The starting design is a 70-residue minibinder that lays its first and third helices against pyridoxine/pyridoxamine 5'-phosphate oxidase from Cyanothece sp. Every structure and binding effect described here is computed, not measured.

Target sequence: MTISISDLRKDYRQQSLSETEVDPNPLQQFQTWFKQAIEAEILEPNAMTLATLSREGKPAARIVLLKEVDDRGFTFFTNYKSRKGEELAHDPWAALVFWWAELERQVRIEGSVSQVSAADSDRYFSSRPWGSRLGAWASEQSKAITGREVLEQNLRALEQEYRDREVPRPPHWGGYRLSPTLIEFWQGRPNRLHDRLCYRLQGDQWQLERLSP

Starting design: SNVLNIDLMIPPLDMLMEFKELIEEAGGDQEKKIELLEEYTAKIRKAMEENGNDDEKFFQALVRMMKRAV

A model of the two together, with the target as the first chain:
């Protein structure tokens, strides 16, 4: 029997988050919630806030897209020379936040960040559509530009250059992996009595704790 | 009951994002949008099958999200 998206979202919003029912591995628990977000048709469920430290030690944040998660952590791809890339190169600690509003759910993640291998970055880049690969090059050439028409001109030139040959990955474009040490699952509940379950990595073991709302 | 590996879910989501970009470029050309819907429905199914992902609920959710963009 098919349940409507409204009903499915309502069912997930009404779910409690229980210490005895969650996965002892928070990466598995994340995958359960991620699947539920897709089933509930959350728009861009892999969109996440990335919070970094500026050189002055002040917070900076922006949205990036989750591209991979496994036992090693959470991976996204970016321009290494962007502000976020330079901040991560200087101070390799970050936080991630997922907010799935229709489910009244948040996931918070903290950890250290490192670049993925060049081979992994090459593999991911080559899997992207041709236009997206050229777009990565066009945006580098368009730093400090006078208007959008410069981006379009750059892209047209790149289309001519690469029409008959392979587009290599720009050396400034690649992946970062956040290796988590903290993952918190937050489920909205009535009367501000929200469920907050926080996993902290202790050695090689995840320890689970309920936090006050 | 089994948790789906997120690595199996990300490539189909990337294809959905590509699809949305192409739909925006098509503007008011409904014939092109329908062609894109059919093309990307097949591409996503094929990519999922190649990775051993037979989760029909996830596939149908992606199809519904694509149909709403058309």
């Amino acid at each position: 029997m098919t349940i409507s998206i409204s009903d499915l979202r309502k069912d997930y919003r009404q779910q409690s988050l229980s210490e005895t029912e969650v996965d002892p591995n928070p990466l598995q628990q994340f995958q359960t919630w991620f699947k539920q977000a897709i089933e509930a048709e959350i728009l861009e469920p892999n969109a996440m806030t990335l919070a970094t430290l500026s050189r002055e030690g002040k917070p900076a944040a922006r949205i990036v897209l989750l591209k991979e998660v496994d036992d090693r952590g959470f991976t996204f791809f970016t321009n290494y020379k962007s502000r976020k890339g330079e901040e991560l190169a200087h101070d390799p600690w970050a936080a991630l936040v997922f907010w799935w509003a229709e489910l009244e759910r948040q996931v918070r993640i903290e950890g250290s960040v490192s670049q993925v291998s060049a081979a992994d970055s090459d593999r991911y880049f080559s899997s992207r559509p041709w236009g997206s690969r050229l777009g990565a090059w066009a945006s580098e050439q368009s730093k400090a530009i006078t208007g959008r028409e410069v981006l379009e001109q750059n892209l047209r030139a790149l289309e001519q250059e690469y029409r008959d040959r392979e587009v290599p990955r720009p050396p400034h474009w690649g992946g970062y992996r956040l290796s988590p040490t903290l993952i918190e699952f937050w489920q909205g509940r009535p009367n501000r009595l929200h469920d907050r379950l926080c996993y902290r990595l202790q050695g090689d073991q995840w320890q689970l704790e309920r936090l006050s709302p | 009951s089994n948790v789906l590996n997120i690595d199996l879910m990300i490539p189909p989501l990337d294809m959905l994002m590509e699809f949305k970009e192409l739909i925006e470029e098509a503007g008011g050309d409904q014939e092109k949008k329908i062609e894109l819907l059919e093309e990307y429905t097949a591409k996503i199914r094929k990519a999922m099958e190649e990775n051993g992902n037979d989760d029909e609920k996830f596939f149908q959710a992606l199809v519904r999200m694509m149909k709403r963009a058309v």

On the binder's first helix, Ile6, Met9, Ile10 and Leu13 cover a hydrophobic patch around target Phe34, while binder Asp14 forms a salt bridge with target Lys67. The third helix sets Phe58 against target Ile38 and pairs Arg64 and Arg68 with target Glu41.

## Positions 10, 13, 64 and 65

What happens if the binder changes isoleucine 10 to tryptophan, leucine 13 to methionine, arginine 64 to tyrosine and methionine 65 to arginine? Predicted binding is reduced, and the starting design stays. The original residues touch target Phe34 and Glu41, and tyrosine cannot replace a salt bridge. The candidate has no reliable pose, however, and no single change can be blamed.

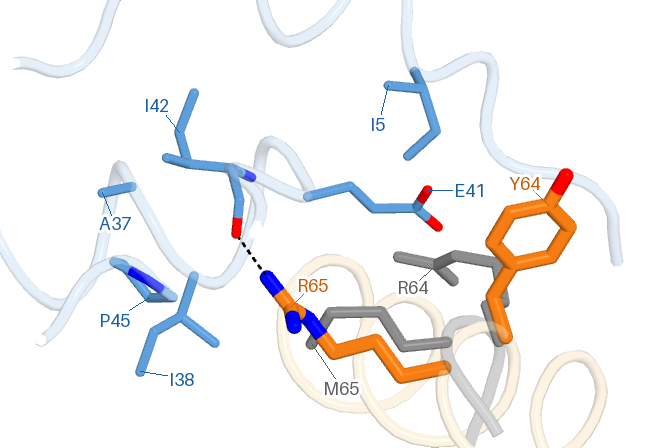
Methionine 65 to arginine and arginine 64 to tyrosine near target Ile38 and Glu41, with old side chains gray, new ones orange and target residues blue. Here and below, any dashes link polar atoms that lie close in one sampled model; the text follows the consensus of the predictions, so the two can differ.

## Position 4

Does leucine 4 to phenylalanine, early in the first helix, make a difference? Predicted binding is essentially unchanged, so leucine stays. Leucine only grazes target Gln31, whereas the ring reaches target Leu27, Val69 and their neighbours. Binder Ile10 and Leu13 meanwhile leave target Phe34, which may cancel the gain.

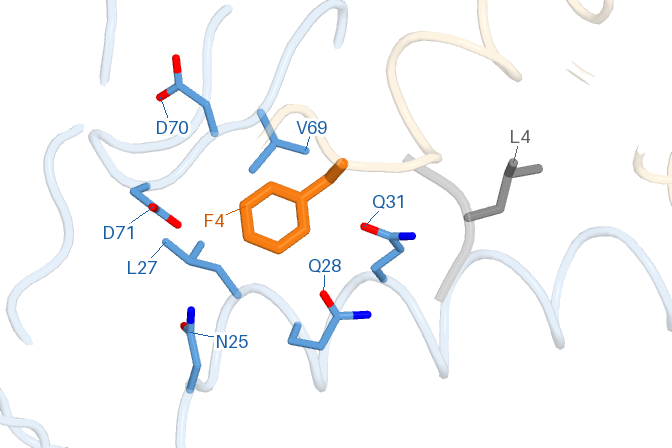
Leucine 4 to phenylalanine near target Leu27, Gln31 and Val69, with the old binder overlaid on the new pose.

## Position 58

How does phenylalanine 58 to tryptophan fare on the third helix? The modelled interaction gets weaker, and the change is dropped. Phenylalanine rests on target Ile38, where a larger ring may not fit, though this candidate cannot be placed with confidence.

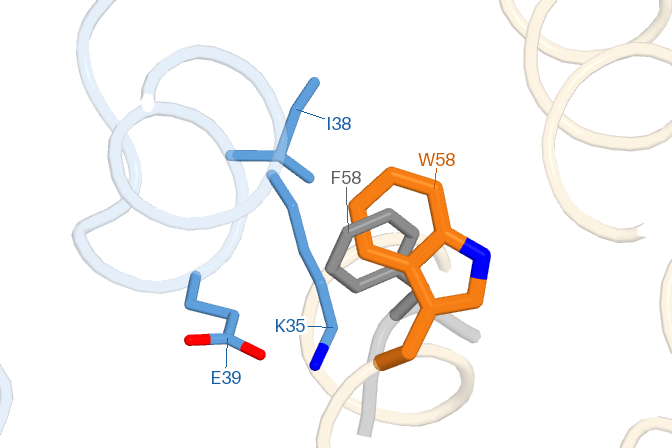
Phenylalanine 58 to tryptophan beside target Lys35, Ile38 and Glu39.

## Positions 3, 17, 57 and 58

What of valine 3 to asparagine, methionine 17 to histidine, lysine 57 to histidine and phenylalanine 58 to aspartate? Together they are predicted to diminish binding and are discarded. Putting a charge against hydrophobic target Ile38 could be costly. But binder Met17, which touches target Glu44, is also replaced, and the new pose is uncertain.

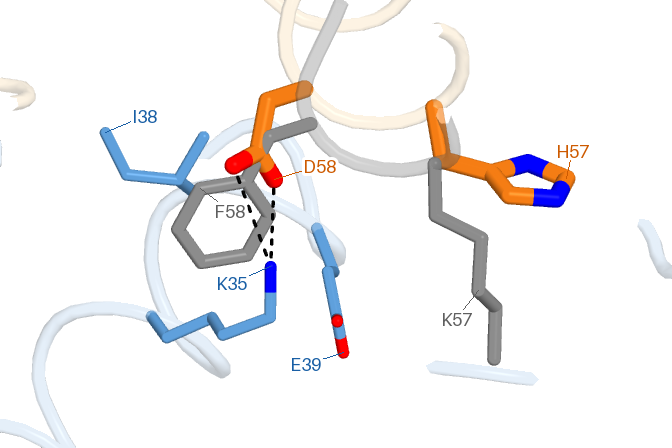
Phenylalanine 58 to aspartate and lysine 57 to histidine near target Lys35, Ile38 and Glu39.

## Position 9

Does the first helix respond to methionine 9 to leucine? The modelled interaction holds about level, and methionine remains. Leucine keeps target Phe34 and Ile38 but misses Lys35, suggesting that a shorter hydrophobic side chain does much the same job.

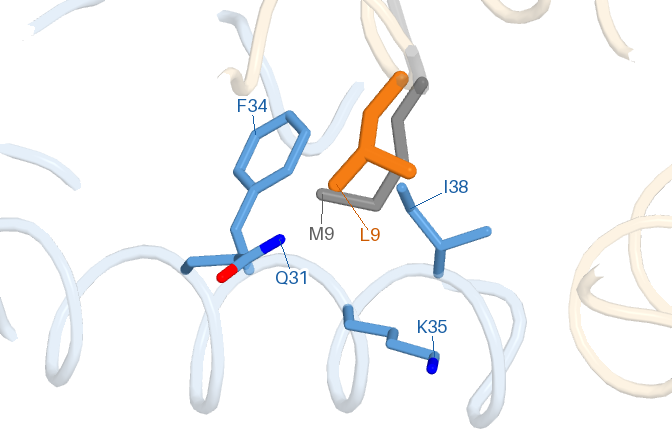
Methionine 9 to leucine beside target Phe34, Lys35 and Ile38.

## Position 61

What follows from alanine 61 to tyrosine, on the third helix? Predicted binding barely moves, so alanine stays. It lightly brushes target Ile38, Glu39 and Glu41, and the tyrosine candidate is too uncertainly placed to explain the result.

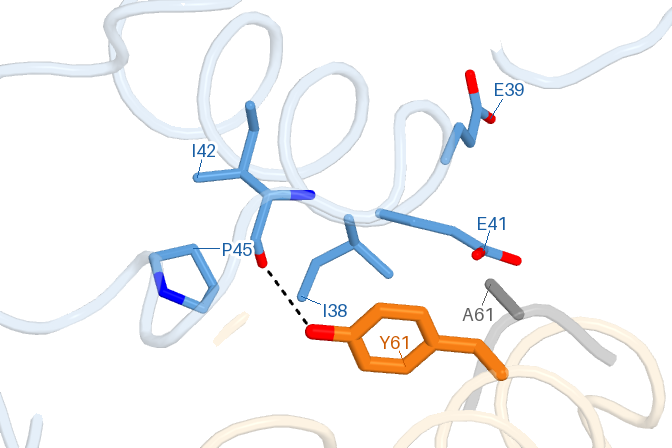
Alanine 61 to tyrosine near target Ile38, Glu39 and Glu41.

## Positions 3, 58, 64 and 65

How do valine 3 to leucine, phenylalanine 58 to lysine, arginine 64 to histidine and methionine 65 to lysine combine? Predicted binding is reduced, and the working design stands. Disturbing the packing at target Ile38 or the salt bridge to target Glu41 could account for this, but there is no trustworthy pose to check.

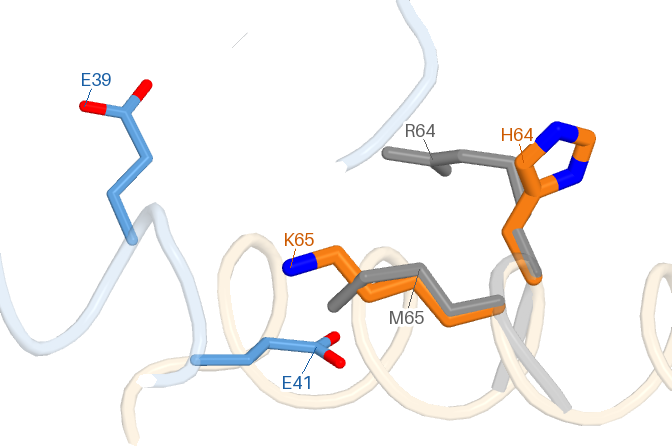
Methionine 65 to lysine and arginine 64 to histidine near target Glu39 and Glu41, with the old binder overlaid.

## Position 3

Does valine 3 to glutamine matter, near the binder's tip? Predicted binding is about the same, and valine is retained. Valine has no steady partner, and glutamine merely skims target Gln28. The pose shifts, gaining backbone hydrogen bonds to target Asp71 and Gln31 while binder Ile6 loses hydrophobic packing, apparently an even trade.

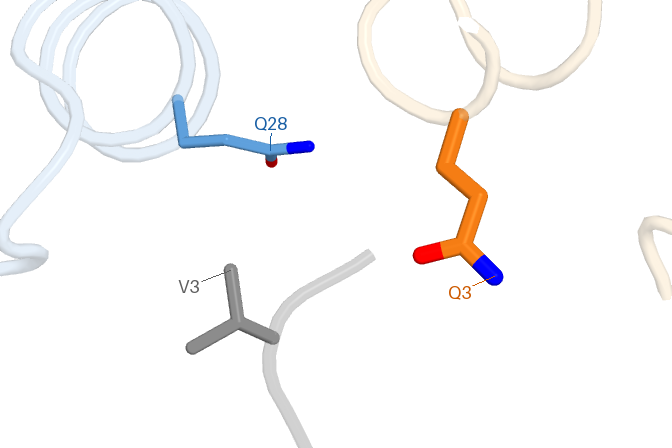
Valine 3 to glutamine near target Gln28, with the old binder overlaid.

## Position 9 again

And methionine 9 to aspartate? Predicted binding is roughly unchanged, and the change is not kept. Trading methionine's packing on target Phe34 and Ile38 for a charge would normally seem costly. With the new pose unresolved, the contacts do not explain this outcome.

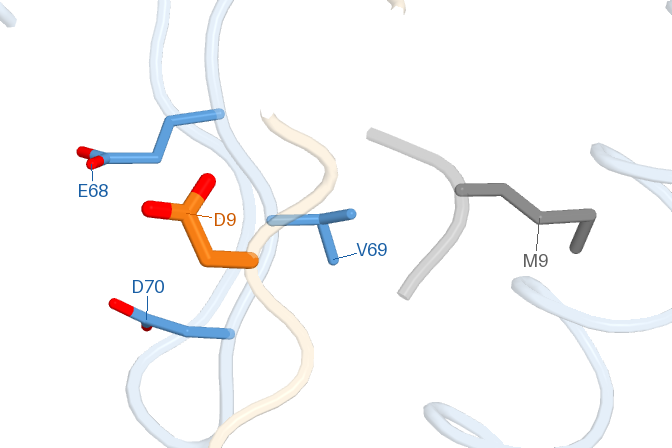
Methionine 9 to aspartate with target Glu68, Val69 and Asp70, the old binder overlaid.

## Position 58 again

What does phenylalanine 58 to isoleucine do? It is predicted to boost binding, and this candidate becomes the working design. Isoleucine keeps target Ile38 and adds Lys35 and Glu39, while binder Ala61 also settles against target Glu39. A compact, branched side chain probably fits this target helix better than a ring.

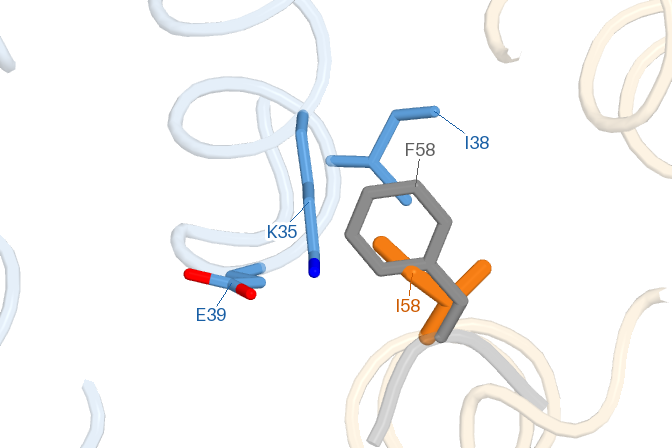
Phenylalanine 58 to isoleucine beside target Lys35, Ile38 and Glu39.

## Position 10

Does the first helix distinguish isomers, as in isoleucine 10 to leucine? Here the modelled interaction is about as strong as before, so isoleucine stays. Leucine retains target Phe34 and Lys67 and adds Asn46, Leu66 and Glu68. Binder Ile6, however, loses target Phe30 and Gln31, possibly offsetting that reach.

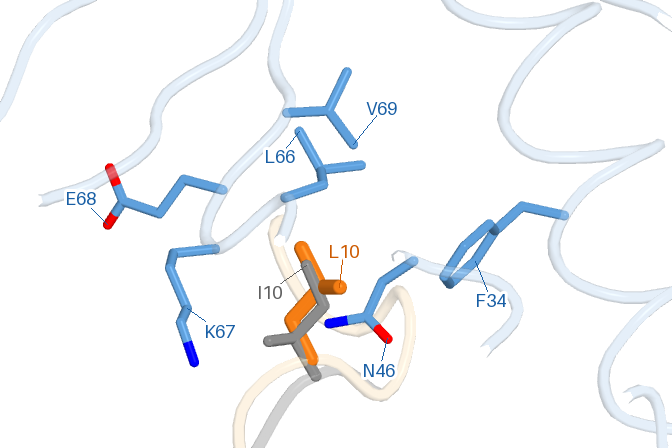
Isoleucine 10 to leucine among target Phe34, Asn46, Leu66 and Lys67.

## Positions 7, 11, 17 and 20

What comes of aspartate 7 to asparagine, proline 11 to arginine, methionine 17 to glutamate and lysine 20 to arginine, all on the first helix? Predicted binding is slightly improved, and all four carry forward.

Binder Asn7 keeps the hydrogen bond to target Val69's backbone without bringing a negative charge to this acidic strand. Binder Arg20 hydrogen-bonds to the backbone of target Leu43, which lysine hardly reaches. Binder Glu17 mostly gives up methionine's contact with target Leu65, and binder Arg11 has no steady partner, though removing proline may stabilize the helix. The credit cannot be divided among them.

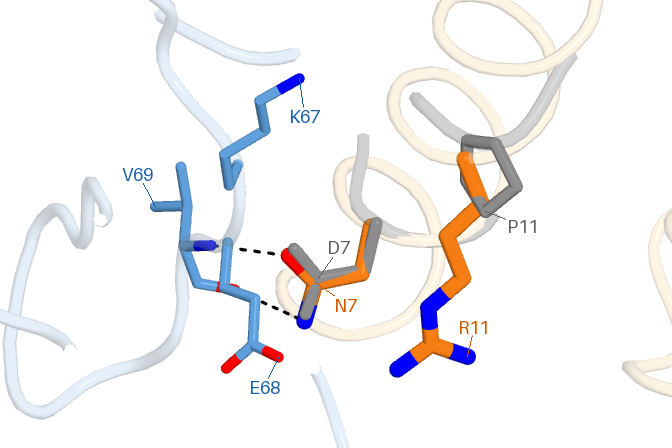
Aspartate 7 to asparagine and proline 11 to arginine near target Lys67, Glu68 and Val69.

## Position 10 again

How does isoleucine 10 to leucine fare in this working design? The modelled interaction gets stronger, and leucine is adopted. Isoleucine here touches only target Leu66 and Lys67; leucine adds target Phe34 and Glu68, with no losses elsewhere. The value of a change thus appears to depend on its neighbours.

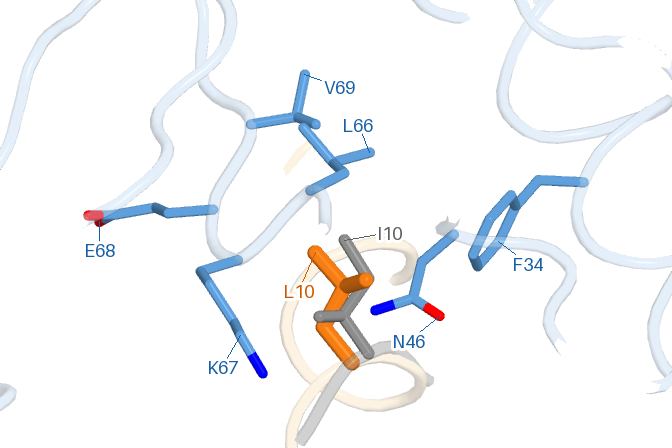
Isoleucine 10 to leucine among target Phe34, Leu66, Lys67 and Glu68.

## Position 41

What about threonine 41 to serine, on the binder's second helix? Predicted binding holds steady, and threonine stays. Neither residue makes lasting contact with the target, which probably explains the indifference.

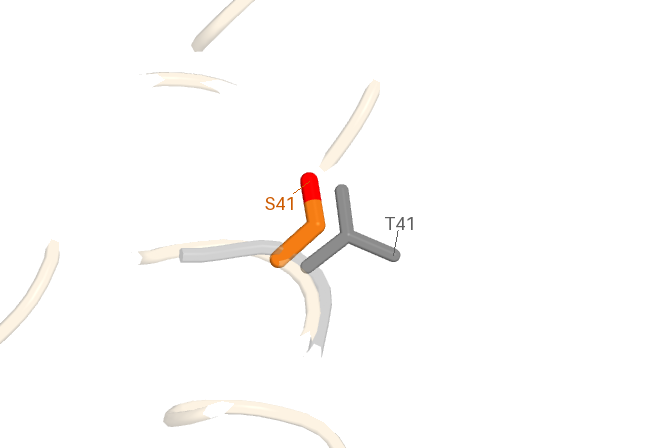
Threonine 41 to serine, with no target residue close enough to draw.

## Position 17

What if the binder reverts glutamate 17 to methionine? The modelled interaction is little altered, so glutamate remains. In the working design it now forms a salt bridge with target Lys67. Methionine instead lies against target Leu43 and Glu44, seemingly a comparable arrangement.

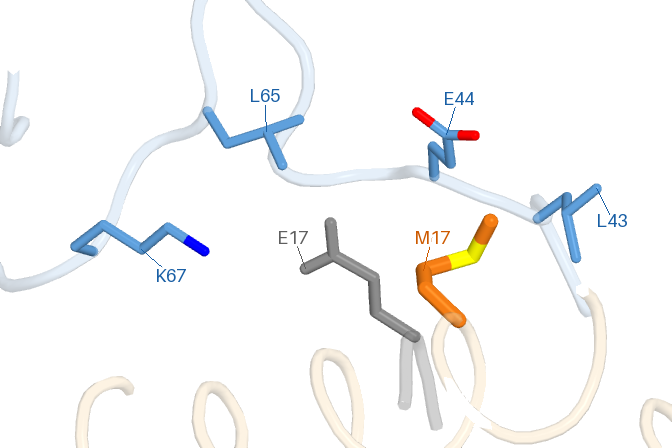
Glutamate 17 to methionine near target Leu43, Glu44 and Lys67.

## Positions 14, 58, 61 and 65

Where do aspartate 14 to arginine, isoleucine 58 to phenylalanine, alanine 61 to arginine and methionine 65 to lysine lead? Predicted binding is greatly reduced, and none is kept.

Binder Arg14 hydrogen-bonds to target Lys67's backbone, but replaces a salt bridge with neighbouring positive charges. Binder Phe58 loses target Lys35, undoing an earlier gain. Binder Arg61 leaves target Ile38 and pairs with target Glu41, while binder Lys65 trades packing for hydrogen bonds to the backbone of target Ile42 and Leu43. The new polar contacts apparently cannot repay the losses, though no change is isolated.

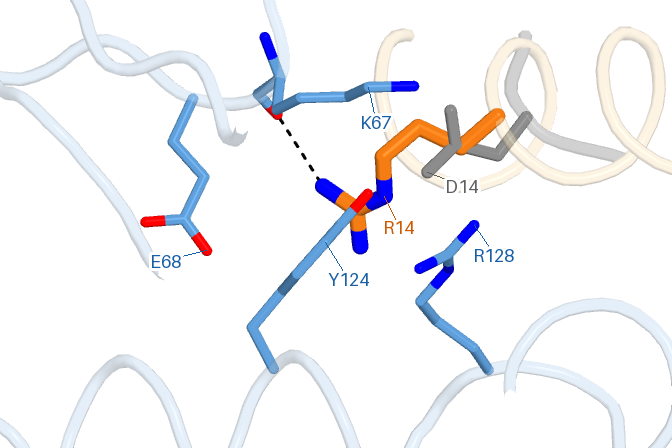
Aspartate 14 to arginine near target Lys67, Tyr124 and Arg128.

## What the target asks of a binder

The best design changes aspartate 7 to asparagine, isoleucine 10 to leucine, proline 11 to arginine, methionine 17 to glutamate, lysine 20 to arginine and phenylalanine 58 to isoleucine. Its predicted binding is greatly improved over the start, and its modelled interface is moderately confident.

Final design: SNVLNINLMLRPLDMLEEFRELIEEAGGDQEKKIELLEEYTAKIRKAMEENGNDDEKIFQALVRMMKRAV

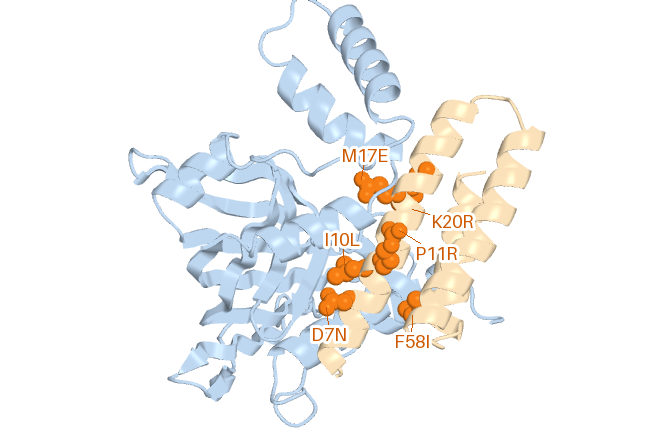
The final complex, with the target pale blue, the binder pale orange and side chains that differ from the start as orange spheres.

The predictions favor a hydrophobic stripe at binder positions 6, 9, 10 and 13 over target Phe34. Leucine is preferred at 10 once the surrounding helix is changed, while position 9 appears tolerant. On the third helix, they favor compact isoleucine at 58 against target Ile38.

Polar partners ring this core in the favored model. Binder Asp14 and Glu17 meet target Lys67, although methionine serves about as well at 17, and binder Arg64 and Arg68 meet target Glu41. Binder Asn7 and Arg20 hydrogen-bond to the target backbone at Val69 and Leu43.

The predictions argue against large rings at binder position 58. Less certainly, since these changes come only in groups, they disfavor a charge at 58, a positive residue at 14, and replacing binder Arg64 or Met65. Extra contacts bring little predicted benefit when they loosen the hydrophobic packing around target Phe34.